# Mutations at the interface between a nanobody and ribosomal protein uS8

The target is small ribosomal subunit protein uS8 from Candidatus Vogelbacteria: MTSTDPISNMIIALKNAGMVNKPSTTLPSSKLRLAIAELLVRQGYLDGITKKGKGVKRFMELSLAYKNGKPRIVDVRRVSKPSRRIYKGVRDILSIRQGHGLAVYSTPAGLLTGSEARKANVGGELLFTLW

The starting binder is a nanobody of 125 residues: EVQLLESGGGLVQPGGSLRLSCAASGRTDSILVMGWFRQAPGKGREFVATIYLYNGRTYYGDSVKGRFTISRDNSKNTAYLQMNSLRAEDTAVYYCAASSIIIPGPLPPEKYEYWGQGTQVTVSS

Predicted starting complex, target first:
Amino acid sequence: MTSTDPISNMIIALKNAGMVNKPSTTLPSSKLRLAIAELLVRQGYLDGITKKGKGVKRFMELSLAYKNGKPRIVDVRRVSKPSRRIYKGVRDILSIRQGHGLAVYSTPAGLLTGSEARKANVGGELLFTLW
Amino acid sequence: EVQLLESGGGLVQPGGSLRLSCAASGRTDSILVMGWFRQAPGKGREFVATIYLYNGRTYYGDSVKGRFTISRDNSKNTAYLQMNSLRAEDTAVYYCAASSIIIPGPLPPEKYEYWGQGTQVTVSS
Repeated sequence: MTSTDPISNMIIALKNAGMVNKPSTTLPSSKLRLAIAELLVRQGYLDGITKKGKGVKRFMELSLAYKNGKPRIVDVRRVSKPSRRIYKGVRDILSIRQGHGLAVYSTPAGLLTGSEARKANVGGELLFTLW
Repeated sequence: EVQLLESGGGLVQPGGSLRLSCAASGRTDSILVMGWFRQAPGKGREFVATIYLYNGRTYYGDSVKGRFTISRDNSKNTAYLQMNSLRAEDTAVYYCAASSIIIPGPLPPEKYEYWGQGTQVTVSS
């Protein structure tokens, strides 16, 4: 039995929901998924998170962000995969200019964008990019 | 349902410090955000601070930046507000609030689902 890739599943779900102009999509809640979702909210790619559910079944509803009727999340790319992890030192952090997309790293300081990781002087695992 | 109980208010001299606590009870596992608001007599409710419970990110109102620190103890479902360098204009009833919603920037008061009863803070010489 191969392990699932919850990061890939999440970012693909966000891309697909935007492609069909859904106002939101619902995913199982987890610490990892909440951390990614919050990062996307603070970077303007999601409009919000609402935690839902009772007992052991916890979900989060992610509100997609749109600009001029078009989704802010256009495409996604999983970079570091369970079968092949991709790590970058602080000197190798991708420098993405404003408006050209987003690279997300897992670092000792948590999930950070490339610019945040450079400010914190940490490297990490390059999880995915999106634009 | 979630219940919030504030404590730690009181009378303090200018330049002094107080630490407010907000204990959450009930269905606290849905809470993502806790925050503090204050209301001085004759004024509207003012945003003070917000903390995200899952990662500890914080936001502060401009009038309290550098003087106040919000923190949390998730094992006790409690948020704290450390208030330093208190001034007369900090006199207000301080309200704890909680929500299951995250949006960009600080959560506005209408998005907070749960509110405490408030605790009085008075800064007077």

The site combines a helical face of the target, bearing L34, E38, V41 and R42, with a strand running from D47 to K52. The binder's CDR2 loop meets the helix, CDR3 forms backbone hydrogen bonds with the strand, and CDR1 reaches target L34, K51 and R58. Numbering is sequential along each chain and follows no antibody scheme. All structures and binding changes described here are computational predictions, not experimental observations.

## Step 1: Y54→V

The binder bearing Y54→V is predicted to outperform the starting design by a wide margin. In CDR2, tyrosine rests against target L34 and E38; valine keeps both contacts and adds A35. A wholly nonpolar side chain may suit this largely hydrophobic patch better than one with a hydroxyl. The mutation is carried forward.

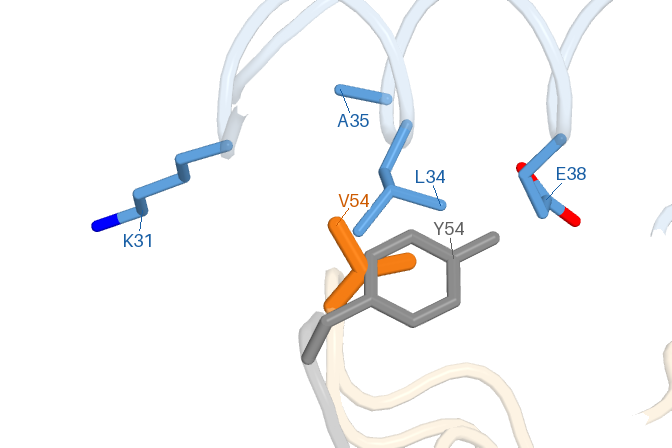
Y54→V, with the old side chain in gray, the new in orange, and target K31, L34, A35 and E38 in blue. These views use one predicted model apiece and draw its polar contacts as dashes; a bond that most other predictions lack is treated as absent in the text.

## Step 2: D29→Y

Here D29→Y is examined, and predicted binding is diminished. Both CDR1 residues hydrogen-bond to target K51 through their backbone, but tyrosine merely lies against target R58, where aspartate forms a salt bridge. Packing appears to be a poor substitute for the charge pair, and D29 stays.

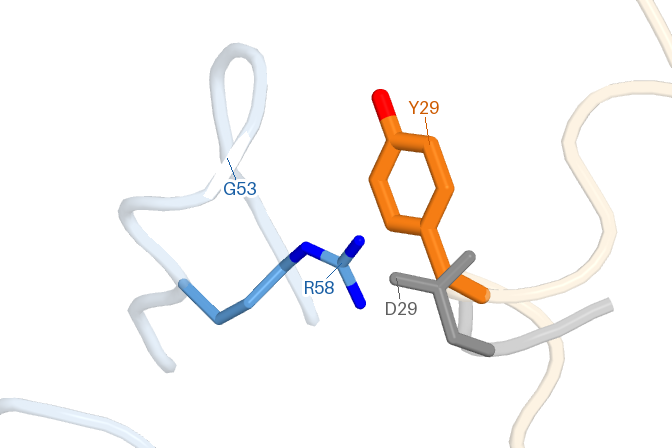
D29→Y beside target G53 and R58.

## Step 3: N55→S

The N55→S mutation is roughly neutral with respect to predicted affinity. Serine preserves the hydrogen bond from this CDR2 position to target E38. Binder V54 and R57 lose their packing and salt bridge, respectively, with that glutamate, at no evident net cost. N55 is retained.

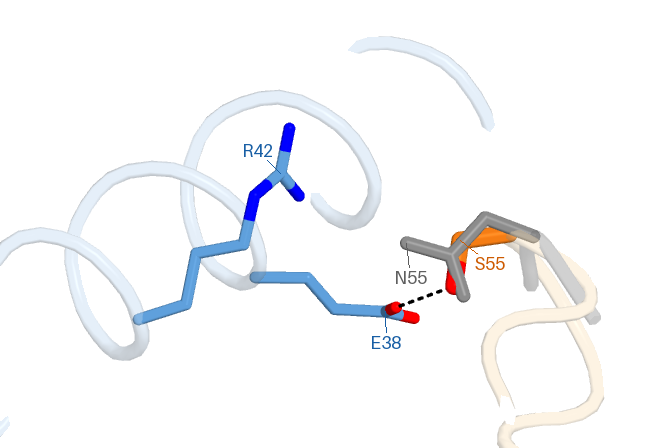
N55→S with target E38 and R42.

## Step 4: N55→D

The computed effect of N55→D on binding, judged against the best design so far, is a large reduction. Asparagine hydrogen-bonds to target E38. Aspartate makes a backbone hydrogen bond to E38 and a salt bridge with target R42, and binder I102 gains contact with E38. However, the new carboxylate sits against that of E38, and the repulsion probably outweighs these gains. N55 stays.

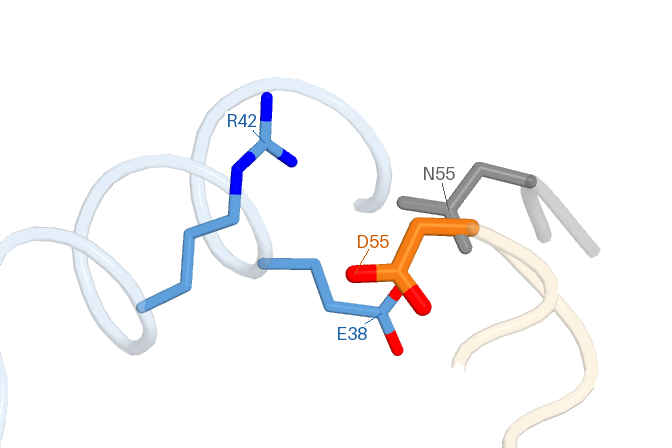
N55→D with target E38 and R42.

## Step 5: V54→F

With V54→F, binding would probably be almost untouched. Phenylalanine covers target L34, A35 and E38 as valine does, although binder N55 loses its hydrogen bond to E38. Since an aromatic ring is tolerated, the original tyrosine's drawback is more plausibly its hydroxyl than its bulk. V54 is kept.

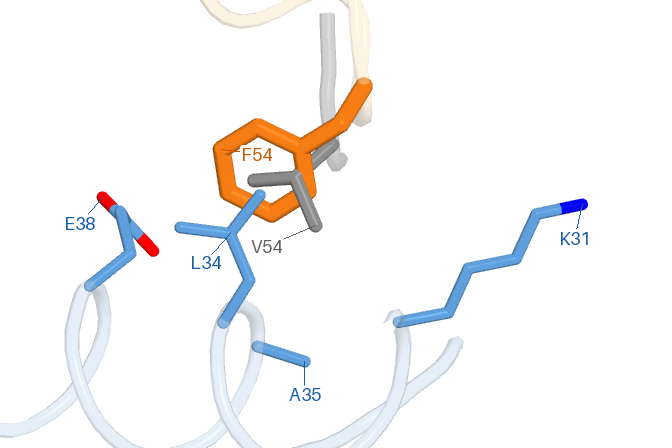
V54→F among target K31, L34, A35 and E38.

## Step 6: Y52→K

What Y52→K produces is weaker predicted binding. The CDR2 tyrosine leans on target E38, and lysine adds a salt bridge to that contact. Binder R57, however, loses its own bridge to E38 and finds no new partner. One charge pair thus replaces another, perhaps leaving nothing to compensate for the lost ring. The mutation is set aside.

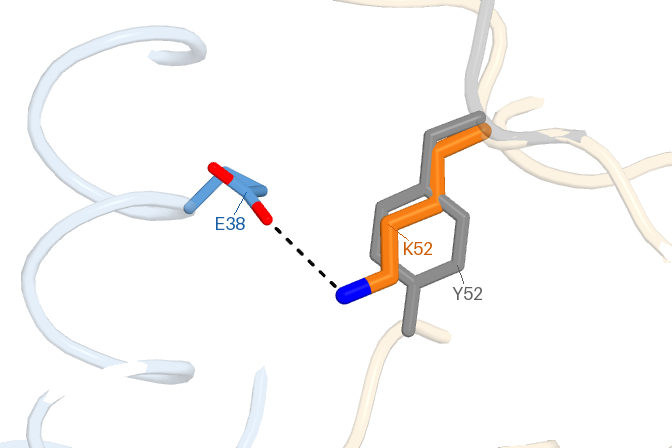
Y52→K next to target E38.

## Step 7: S30→Q

The binder bearing S30→Q is predicted to perform like the best design so far. Serine at this CDR1 position only grazes target K51, and the longer glutamine does no more. The mutation is not adopted.

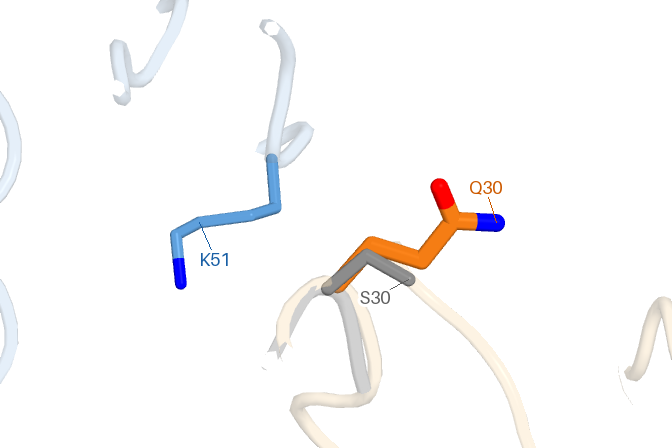
S30→Q near target K51.

## Step 8: S30→N

Here S30→N is examined, and predicted binding is enhanced. Whereas serine hardly reaches target K51, asparagine settles against target K51 and K52 and hydrogen-bonds to the backbone of G53. Binder R27 also comes near the like-charged target K54. Because glutamine offers the same amide without benefit, the shorter side chain probably positions that group better. N30 is carried forward with V54.

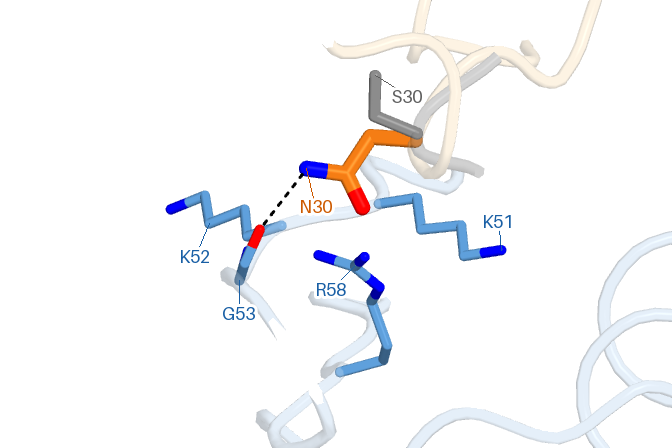
S30→N with target K51, K52, G53 and R58.

## Step 9: I101→V

The I101→V mutation leaves predicted affinity about the same. Either side chain at this CDR3 position rests on target T50, suggesting that the extra carbon of isoleucine contributes little. I101 remains.

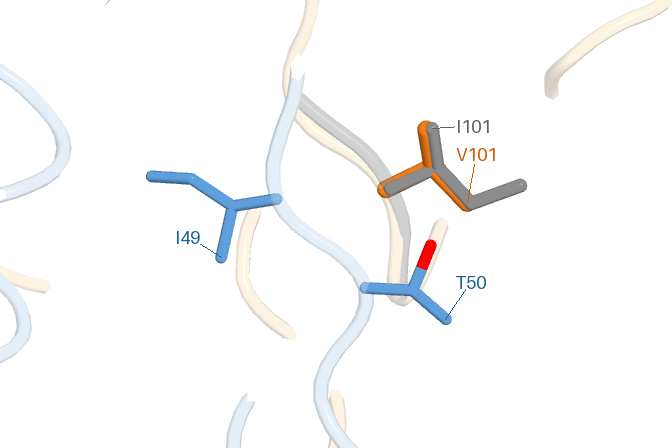
I101→V alongside target I49 and T50.

## Step 10: I102→W

The predicted effect of I102→W on binding is a severe reduction. In CDR3, isoleucine fits against target V41 and I49 and shares a main-chain hydrogen bond with I49. The tryptophan variant cannot be placed reliably on the target, so its contacts are unknown, but the indole may be too large for the space between helix and strand. I102 is retained.

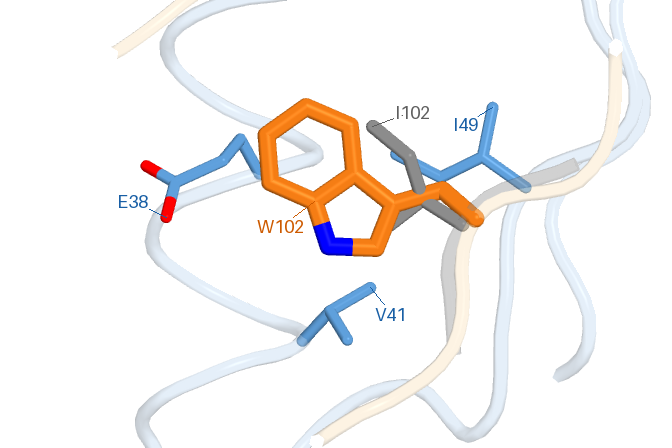
I102→W with target E38, V41 and I49.

## Step 11: R27→K

With R27→K, binding would probably be little changed. The CDR1 arginine touches target K54 despite their shared positive charge. Lysine gives up the packing but remains nearby, so any repulsion presumably persists. R27 stays.

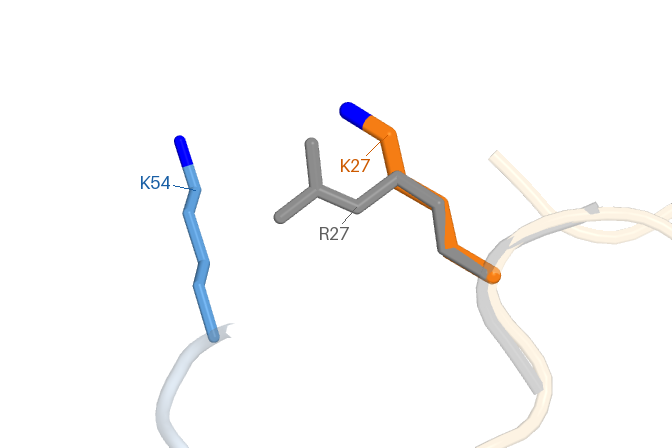
R27→K near target K54.

## Step 12: R57→L

What R57→L produces is far weaker modelled binding. The CDR2 arginine forms a salt bridge with target E38 and lies against the like-charged R42, whereas leucine scarcely reaches E38. Binder Y52 and V54 also lose contact with E38, and binder R27 trades proximity to target K54 for R58. Removing the long cationic side chain appears to loosen CDR2 as a whole. R57 is kept.

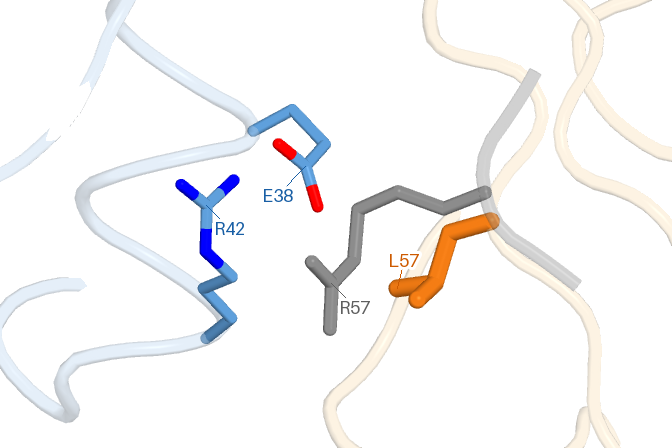
R57→L beside target E38 and R42.

## Step 13: I102→V

The binder bearing I102→V is expected to perform much like the best design so far. Valine preserves the contacts with target V41 and I49, including the main-chain hydrogen bond, so a smaller branched residue seems sufficient. Elsewhere, binder N55 and S100 gain packing with target E38 and K51, respectively, while binder Y52 leaves E38 and the charge of R57 is no longer close to target R42. I102 stays.

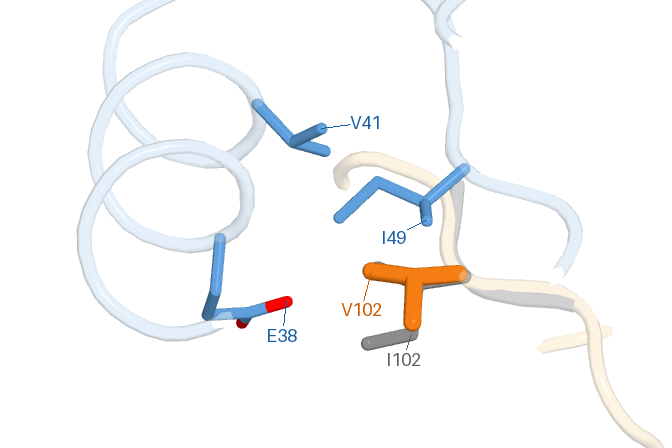
I102→V with target E38, V41 and I49.

## Step 14: L32→P

Here L32→P is examined, and predicted binding is greatly diminished. The CDR1 leucine spans helix and strand by touching target L34 and K51. No dependable bound arrangement emerges for proline, which may both remove that packing and distort the loop. The mutation is discarded.

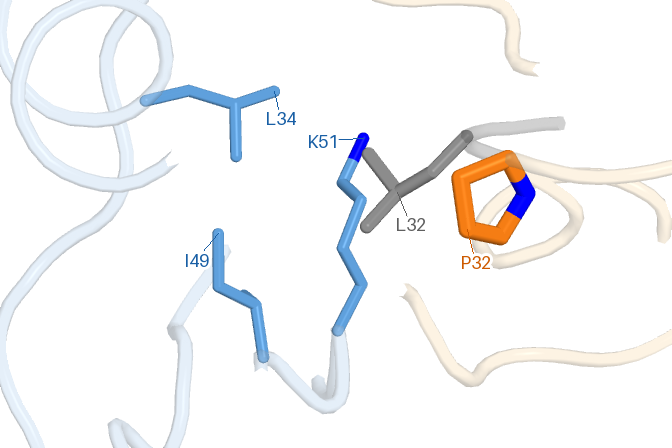
L32→P among target L34, I49 and K51.

## Step 15: L32→N

The L32→N mutation sharply reduces predicted affinity. The complex is again too uncertain to show what replaces leucine's contacts with target L34 and K51. Asparagine is similar in size to leucine but polar, so lost hydrophobic packing is a plausible cause common to both variants. L32 remains.

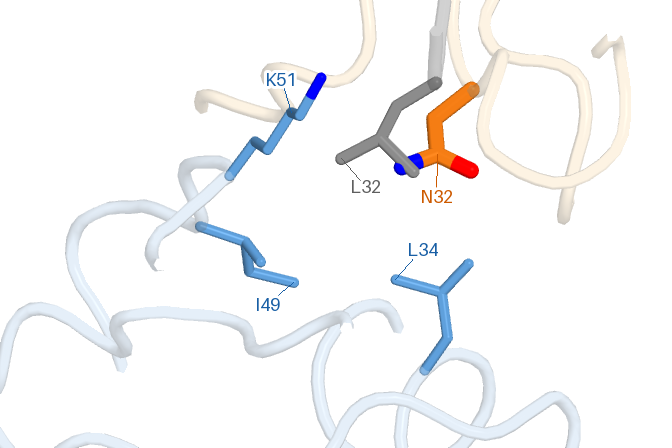
L32→N among target L34, I49 and K51.

## Step 16: Y52→R

The computed effect of Y52→R on binding, judged against the best design so far, is an improvement. Arginine keeps tyrosine's contact with target E38 and adds a salt bridge. As with lysine, binder R57 loses its bridge to E38, but it now pairs with target E116, and binder L32 gains contact with target I49. Engaging both glutamates may explain the advantage, although lysine is examined without N30, so the comparison is imperfect. R52 is carried forward.

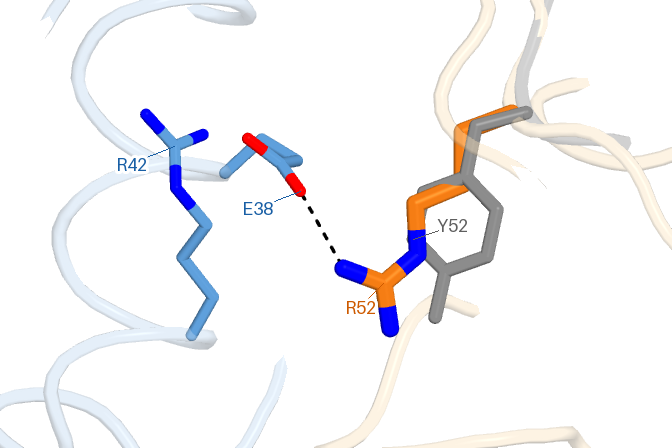
Y52→R beside target E38 and R42.

## Step 17: S100→E

With S100→E, binding would probably be compromised. Both CDR3 residues make the same main-chain hydrogen bond with target K51, and glutamate gains no salt bridge with that lysine. The contacts do not explain the loss. S100 is retained.

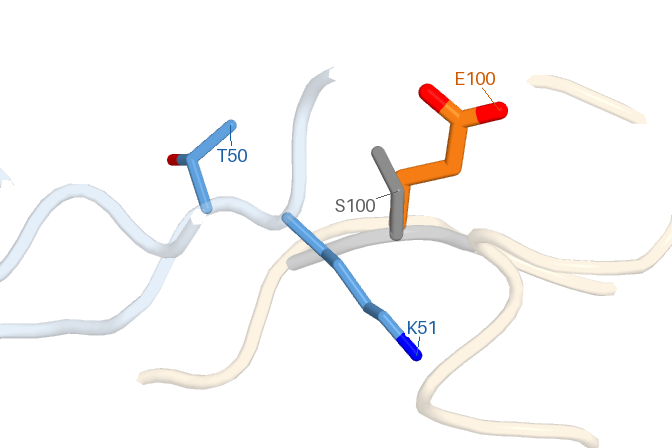
S100→E alongside target T50 and K51.

## Step 18: I31→L

What I31→L produces is essentially unaltered predicted binding. Neither residue at this CDR1 position makes a consistent contact with the target, which fits the neutral result. I31 stays.

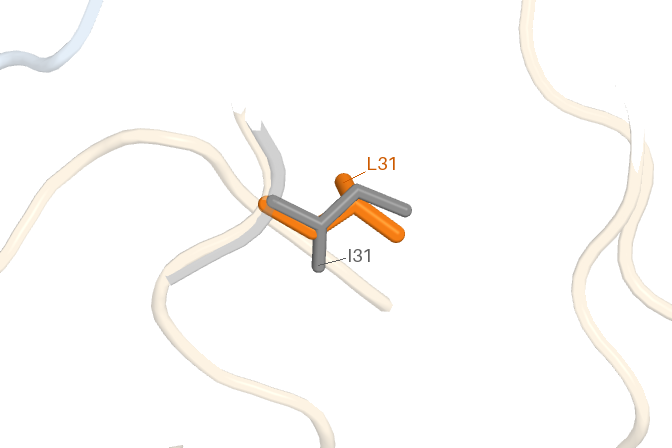
I31→L, with no target residue near enough to be drawn.

## The resulting design

The best design overall combines S30→N, Y52→R and Y54→V. It is predicted to bind far better than the starting nanobody, and its interface is modelled with confidence.

Its sequence is: EVQLLESGGGLVQPGGSLRLSCAASGRTDNILVMGWFRQAPGKGREFVATIRLVNGRTYYGDSVKGRFTISRDNSKNTAYLQMNSLRAEDTAVYYCAASSIIIPGPLPPEKYEYWGQGTQVTVSS

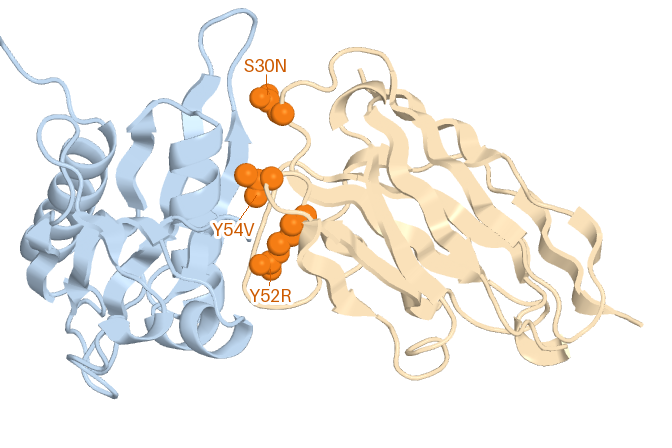
The final complex, with the target in pale blue, the binder in pale orange, and the mutated side chains N30, R52 and V54 as orange spheres.

## What the target favors

The predictions favor hydrophobic side chains across the helix and strand. Binder position 32 is best served by leucine, against target L34, I49 and K51. Position 102 takes isoleucine or valine against target V41 and I49, and position 54 takes valine or phenylalanine over target L34 and A35. Backbone hydrogen bonds from binder S100 and I102 align CDR3 with the strand, supported by packing from I101 and P104.

Around this core, they favor well-placed polar groups: arginines at binder positions 52 and 57 for target E38 and E116, a neutral hydrogen-bonding residue at 55 for E38, aspartate at 29 for target R58, and asparagine at 30 for the backbone of target G53. Binder positions 27, 31 and 101 tolerate the conservative mutations examined.

The predictions weigh most heavily against proline or asparagine at binder position 32, tryptophan at 102, a negative charge at 55 and leucine at 57. They also disfavor tyrosine at 29 or 54, lysine at 52 and glutamate at 100. Near target E38, a new salt bridge is not enough by itself, and the favored arrangement gives each binder arginine its own acidic partner.